# Shaping a nanobody against a DUF4258 protein

A leucine on one strand of the target stood out in the starting complex, its greasy side chain ringed by a proline, an isoleucine and a tryptophan from the binder. The target was a DUF4258 domain-containing protein from Hydrogenophilales, possibly a single domain of it, and the binder was a nanobody. All structures and binding outcomes here came from computation, not measurement.

Target sequence: MIGRDMAKSSKKQIEQQIRERALNTANILLTDHARKRMRERRITLAVVYDVLRKGILVREPEPGLRHEALECRMERYVEGRDIAVVVAFEMDTTGLPVITVMDI

Starting nanobody: QVQLQESGGGLVQPGGSLRLSCAASGSTFSEYVKGWYRQAPGKQREPVAISTRGGDTNYAEPVKGRFTISRDNAQNKVYLQMNSLKPEDTAVYYCWLFDDEGPLSSWGQGTQVTVSS

The predicted pose of the binder on its target:
Amino acid sequence: MIGRDMAKSSKKQIEQQIRERALNTANILLTDHARKRMRERRITLAVVYDVLRKGILVREPEPGLRHEALECRMERYVEGRDIAVVVAFEMDTTGLPVITVMDI
Amino acid sequence: QVQLQESGGGLVQPGGSLRLSCAASGSTFSEYVKGWYRQAPGKQREPVAISTRGGDTNYAEPVKGRFTISRDNAQNKVYLQMNSLKPEDTAVYYCWLFDDEGPLSSWGQGTQVTVSS
């Protein structure tokens, strides 16, 4: 069985897919919670786009409650800050719901 | 688990209108991000119109000004009013609910919309 090694390969593929999808702003779906965190942390939409388009997955994506979507944490140093953007990722759709944002 | 069923698809001429409806059972729409995706032949399923829990809306650029998402939380329904339809709107349209605490997507079975002369 090829579990962990496939997960590492899938991580690189997932990272590349997130970057590609984020080129189309229609795919970046801000939840109310994400908007609230952006306001609290003074993280702009432009920074969210930059992190999703140019960031990296440092951590392994984590399965969600029912394992149909993965929580993916994209990270990037931008405008003097280490910023993380957490999205839900599914293979068969292009939408990227933004779960939360944070300073690291 | 929420069960979703779309209706209202069909064949329509360019310039026509359709209203898609999605009925949910098992839980309330008010607690979810809700929306519509579509999948055209040979393409991935993509977002069309989204309504957040608080009612903020977002639309894909090709449908802005032509499509309107709305909801009826009392009846657990979400709608997509599609006006000025074009051949490029031809796709299977899917109702979508999203629990951002899961995270968990729930999908309908899809309803076909065909815009053709």

Each variant was made from the best design so far, called the template, and compared with it. Residues are numbered sequentially along each chain, not by an antibody scheme, and CDR1, CDR2 and CDR3 are the nanobody's variable loops.

## D100N

Changing Asp100 in CDR3 to asparagine gave a variant predicted to bind worse. The aspartate had rested against the target's Thr31, whereas its neutral counterpart lay against His33. Elsewhere, the binder's Tyr37 lost touch with target Thr93 and Gly95. Removing the charge was apparently not enough to help, and the starting design remained the template.

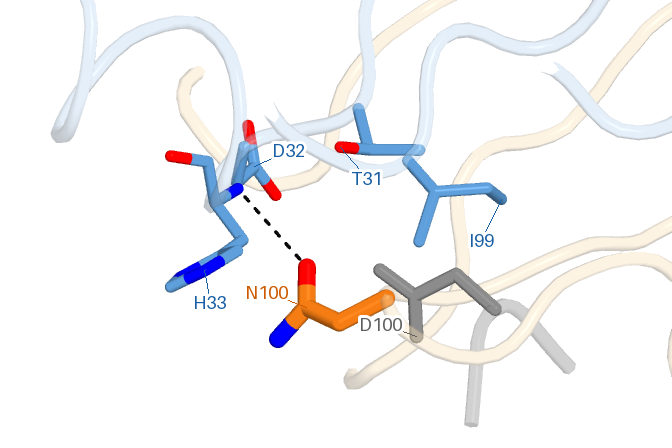
D100N, with the old side chain in gray, the new one in orange, and target Thr31, Asp32, His33 and Ile99 in blue. These views use one predicted model apiece and draw its polar contacts as dashes; the discussion ignores those that don't recur across predictions.

## D100I

With isoleucine at the same position, the nanobody was predicted to bind better. Like asparagine, it traded the target's Thr31 for His33, but it also reached Ile99 on a target strand, while the binder's Val33 picked up Thr31. Since both replacements removed the charge, the likelier source of the gain was one hydrophobic side chain meeting another. D100I joined the template.

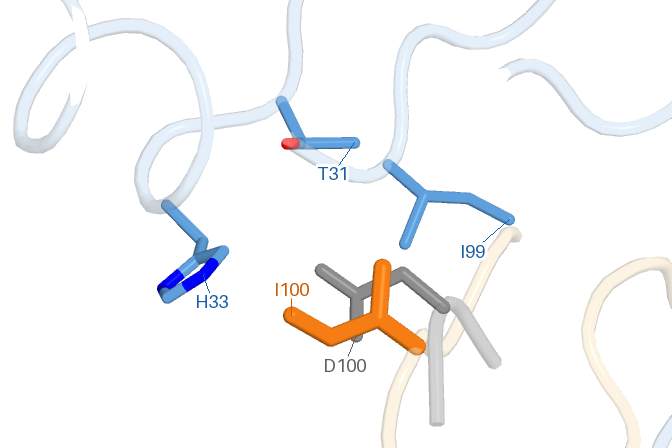
D100I beside target Thr31, His33 and Ile99.

## W96M

Methionine in place of CDR3's Trp96 was predicted to bind far worse. The tryptophan had lain against the target's Leu29 and Pro97, and without it the nanobody could not be placed reliably on the target. A thin, flexible chain probably could not cover that nonpolar patch as a broad, rigid ring did. Trp96 stayed.

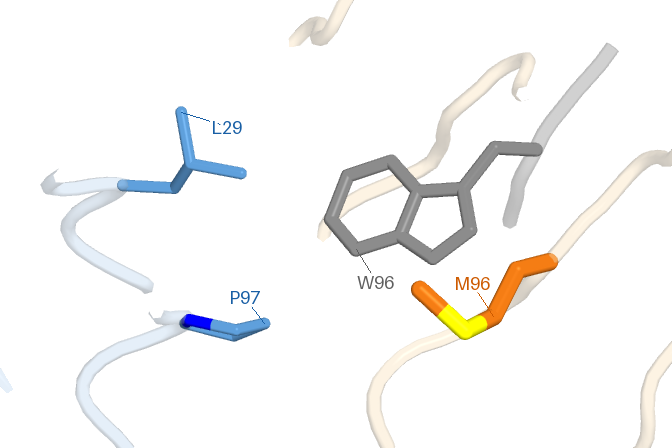
W96M with target Leu29 and Pro97.

## G102A

Swapping Gly102 in CDR3 for alanine left predicted binding about the same. Glycine had only grazed target Leu65 and His67, while alanine formed a backbone-to-backbone hydrogen bond with Leu65. Losses elsewhere may have offset this, including the salt bridge from the binder's Asp56 to target Arg35. The mutation was not kept.

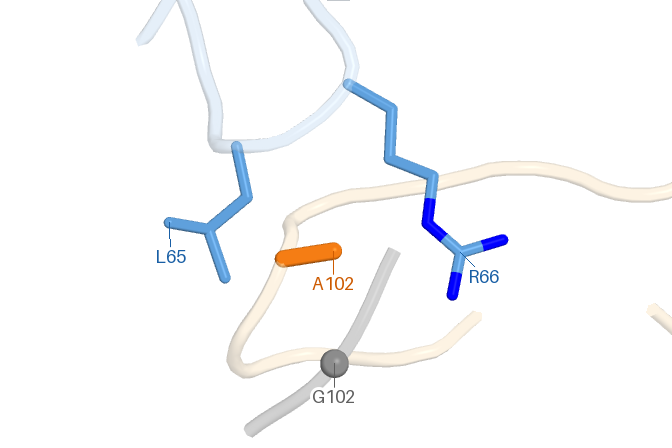
G102A near target Leu65 and Arg66.

## G102S

Serine at that position was also predicted to bind about as well as the template. It settled against target Leu65 more fully than glycine had, but, as with alanine, the binder's Phe98 lost contact with target Ile99. Neither small side chain offered a net advantage, so glycine remained.

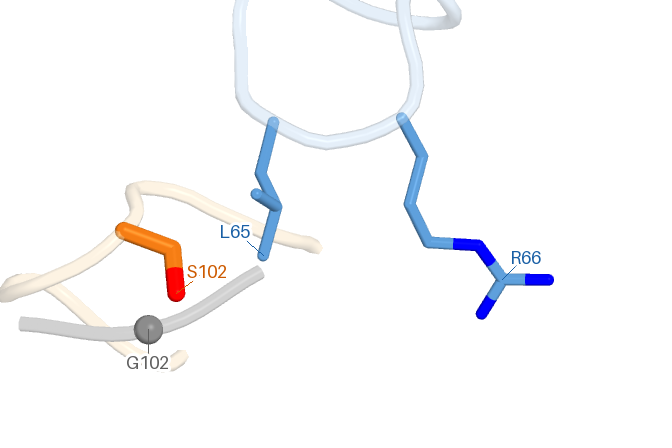
G102S alongside target Leu65 and Arg66.

## F98W

Enlarging CDR3's Phe98 to tryptophan produced a variant predicted to bind far worse. The phenyl ring had nestled among target Thr31, Ala88, Pro97 and Ile99. The variant yielded no trustworthy arrangement of the complex, so its contacts were unknown, but the space may have been too tight for a double ring. The template kept phenylalanine.

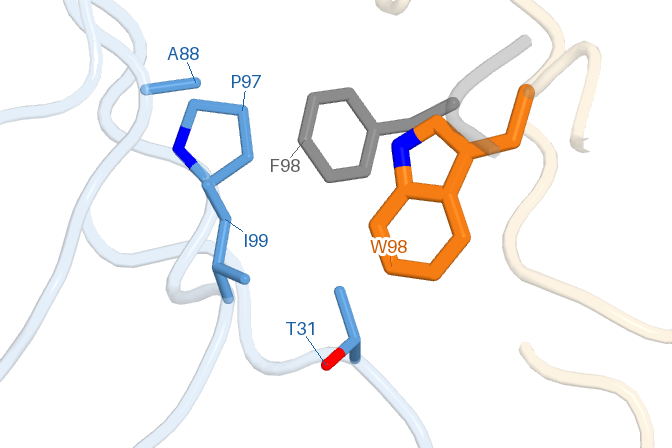
F98W laid onto the earlier design's pose, with target Thr31, Ala88, Pro97 and Ile99.

## N58Y

The variant with tyrosine replacing Asn58 in CDR2 was predicted to bind worse and was dropped. Asparagine had lightly brushed target Thr25, Ala26, Ile28 and Leu29. The longer tyrosine made a hydrogen bond to target Arg35, while the binder's Asp56 stopped packing against that arginine. The new bond may have come at the price of disturbing a neighbor.

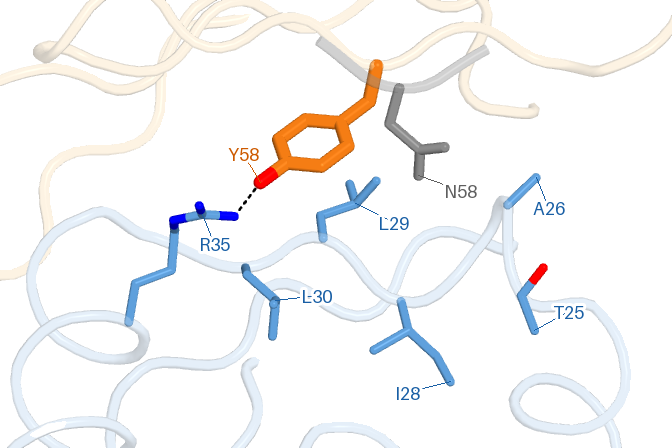
N58Y among target Thr25, Ala26, Ile28, Leu29, Leu30 and Arg35.

## F98W+S105K

Combining tryptophan at 98 with lysine at 105, both in CDR3, gave a nanobody predicted to bind far worse. In the template, Phe98 occupied its largely nonpolar site and Ser105 hydrogen-bonded to target Glu90. Lysine could in principle pair with that glutamate, but no dependable model of the complex emerged. Because F98W alone had already been so damaging, the lysine's own effect could not be judged. Neither mutation was kept.

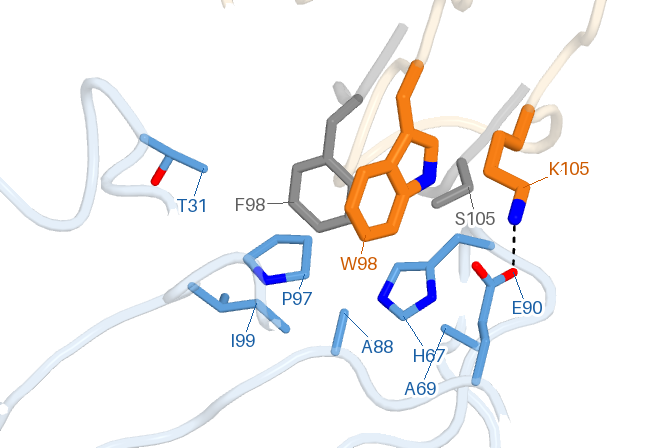
F98W+S105K with target residues including Ala88, Glu90, Pro97 and Ile99.

## V33L

Lengthening Val33 in CDR1 to leucine gave a variant predicted to bind better. Valine had touched target Thr31, and leucine kept that contact while extending to Leu29 and Pro97, the patch also used by the binder's Trp96. Fuller coverage of this nonpolar surface plausibly explained the gain. The binder's Tyr32 also met Thr31, and its Asn58 hydrogen-bonded to the backbone of target Ala26. V33L was carried forward with D100I.

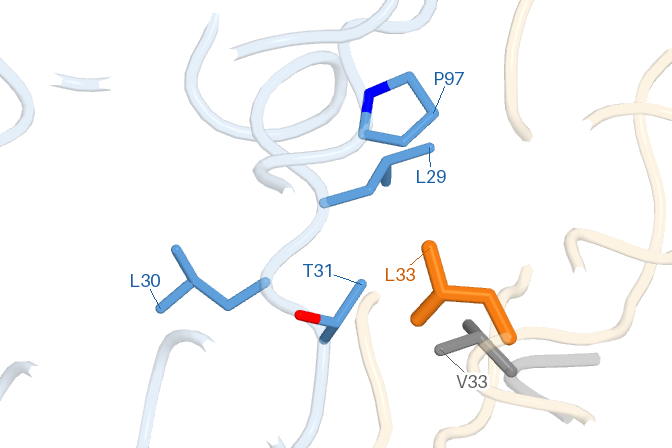
V33L beside target Leu29, Leu30, Thr31 and Pro97.

## G54E

Predicted binding hardly moved when Gly54 in CDR2 became glutamate. The backbone hydrogen bond to target Asp32 survived, and the new side chain leaned against that aspartate, bringing negative charges close together. Added contact and repulsion may have cancelled out. The template was unchanged.

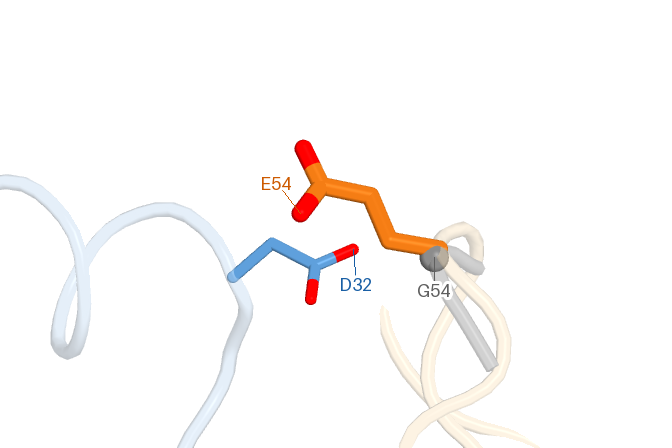
G54E next to target Asp32.

## R53F

Phenylalanine in place of CDR2's Arg53 was predicted to bind much like the template and was not adopted. Both residues made only glancing contact with target Asp32. Although arginine carried the opposite charge to that aspartate, it seemed to contribute little from this position.

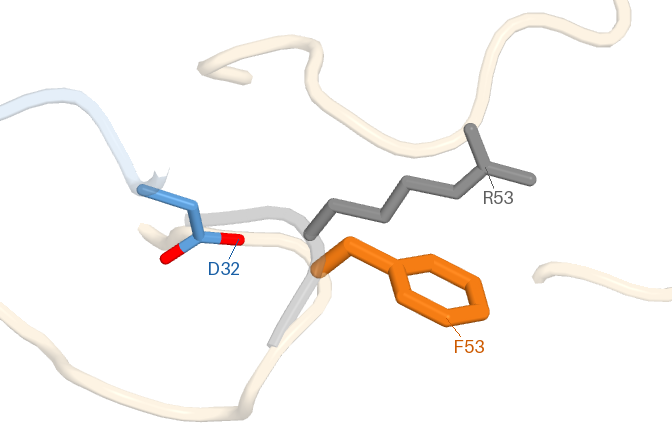
R53F near target Asp32.

## R53S

Shrinking the same arginine to serine made no real difference to predicted binding. Serine turned the marginal contact with target Asp32 into a hydrogen bond, while the binder's Tyr32 slipped off target Thr31. With charged, aromatic and small polar residues faring alike, position 53 looked permissive. Arginine stayed.

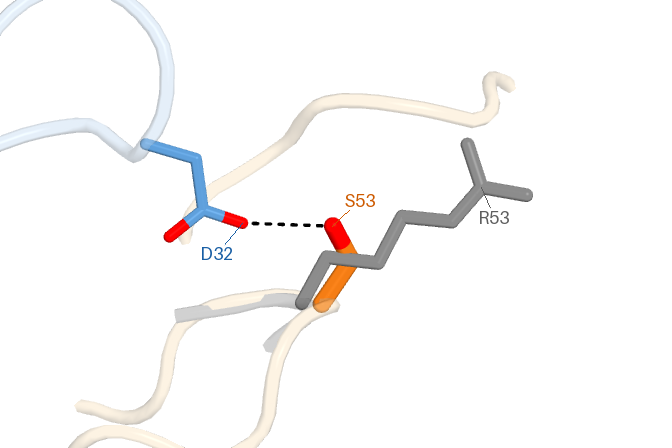
R53S with target Asp32.

## D56G

With Asp56 in CDR2 cut back to glycine, the nanobody was predicted to bind about equally well. The aspartate had formed a salt bridge with target Arg35 but also sat near the negative charge of target Asp32. Glycine made no consistent contact, so an attraction and a repulsion may have vanished together. The template retained Asp56.

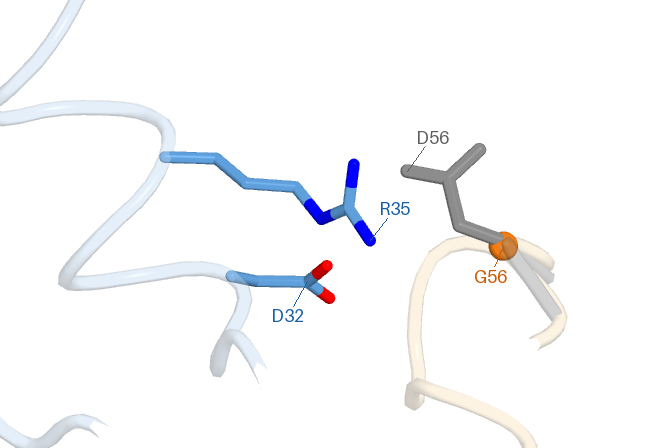
D56G beside target Asp32 and Arg35.

## T52S+P103I

A variant pairing serine for Thr52 in CDR2 with isoleucine for Pro103 in CDR3 was predicted to bind better. Serine preserved threonine's hydrogen bond to target Asp32 while giving up the packing against it. Proline had lain against target Arg66, whereas isoleucine reached Gly64, Ala69 and Ile99. Nearby, the binder's Leu104 took over Arg66, and its Gly102 formed a backbone hydrogen bond with target Leu65.

Extra hydrophobic contact and a better-seated loop were plausible causes, but neither mutation was tried alone, so neither could take the credit. Both entered the template.

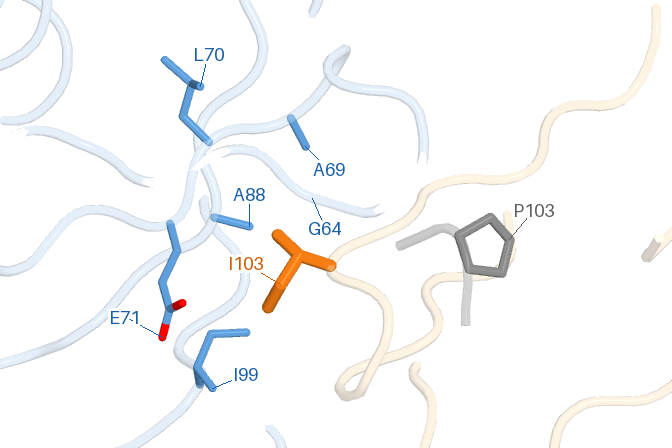
P103I, with the old binder laid onto the new pose, among target residues including Gly64, Ala69 and Ile99.

## L104F

Exchanging CDR3's Leu104 for phenylalanine left predicted binding essentially level. Either side chain rested on target Arg66, while the binder's neighboring Ile103 exchanged target Ala69 and Ile99 for Glu71. The ring offered no evident advantage, and leucine stayed.

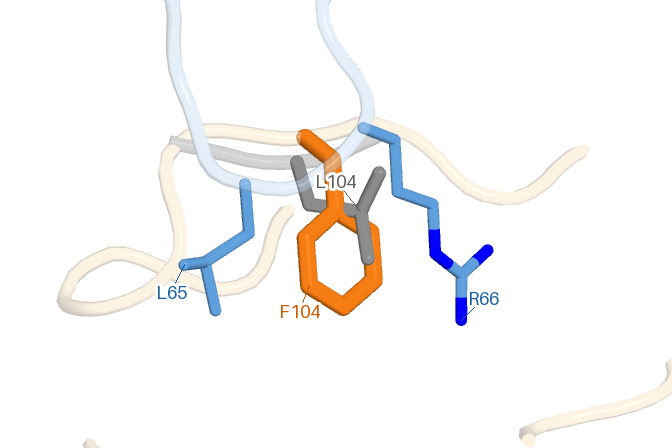
L104F alongside target Leu65 and Arg66.

## S52K

Lysine in place of Ser52 in CDR2 was predicted to bind worse and was set aside. It lost serine's hydrogen bond to target Asp32 and, rather than pairing with that acid, lay against the positively charged Arg35. The binder's Leu33 also lost target Pro97, and its Ile103 lost Ala69. A short hydroxyl side chain probably suited this spot because it could engage the aspartate without repelling the arginine.

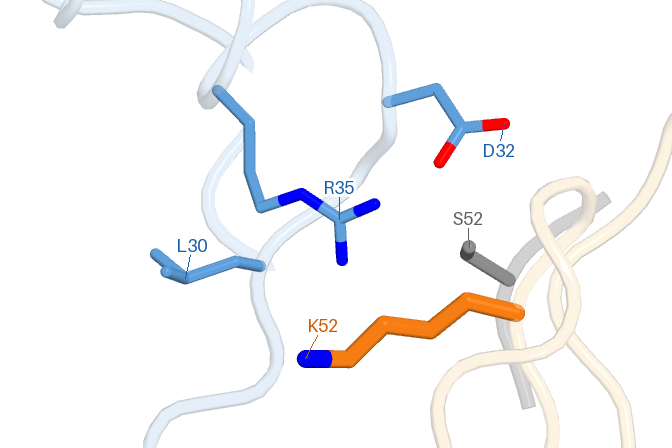
S52K with target Leu30, Asp32 and Arg35.

## The resulting design: V33L+T52S+D100I+P103I

The best design overall came from the T52S+P103I variant, which also carried D100I and V33L. It was predicted to bind far better than the starting nanobody, and its interface was modelled with confidence.

Final sequence: QVQLQESGGGLVQPGGSLRLSCAASGSTFSEYLKGWYRQAPGKQREPVAISSRGGDTNYAEPVKGRFTISRDNAQNKVYLQMNSLKPEDTAVYYCWLFDIEGILSSWGQGTQVTVSS

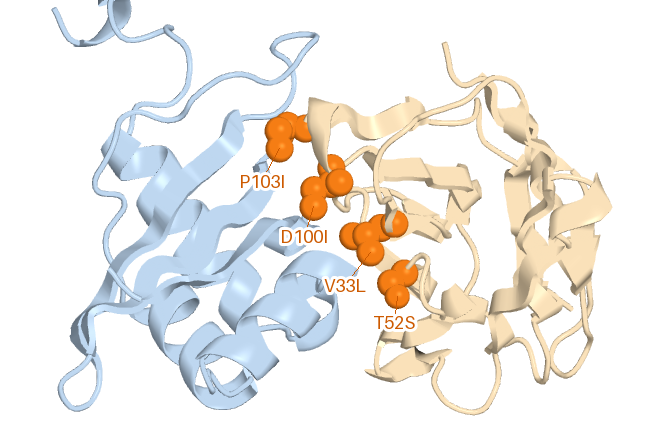
The whole final complex, with the target in pale blue, the binder in pale orange, and side chains that differ from the start as orange spheres.

## What this target wants from a binder

The predictions favored well-fitted hydrophobic side chains over the target's strands, around Leu29, Ala88, Pro97 and Ile99. The binder's Trp96 and Phe98 appeared to anchor this region. Leucine at 33 and isoleucine at 100 extended the coverage, as did isoleucine at 103, though its benefit was seen only together with T52S. The framework residues Tyr37, Gln44, Arg45, Pro47 and Trp107 met the target loop from Met91 to Gly95, but were never varied.

At the target's helix, where Asp32 and Arg35 placed opposite charges close together, the predictions favored a short hydrogen-bonding side chain at binder position 52. Binder positions 53, 54, 56, 102 and 104 tolerated the replacements tried without improving, even when a new hydrogen bond appeared.

The changes to avoid, by these predictions, were thinning Trp96 to methionine, enlarging Phe98 to tryptophan, and placing asparagine at 100, tyrosine at 58 or lysine at 52. The favored binder kept its aromatic core, surrounded it with branched nonpolar side chains, and met the target's Asp32 with a small hydroxyl group.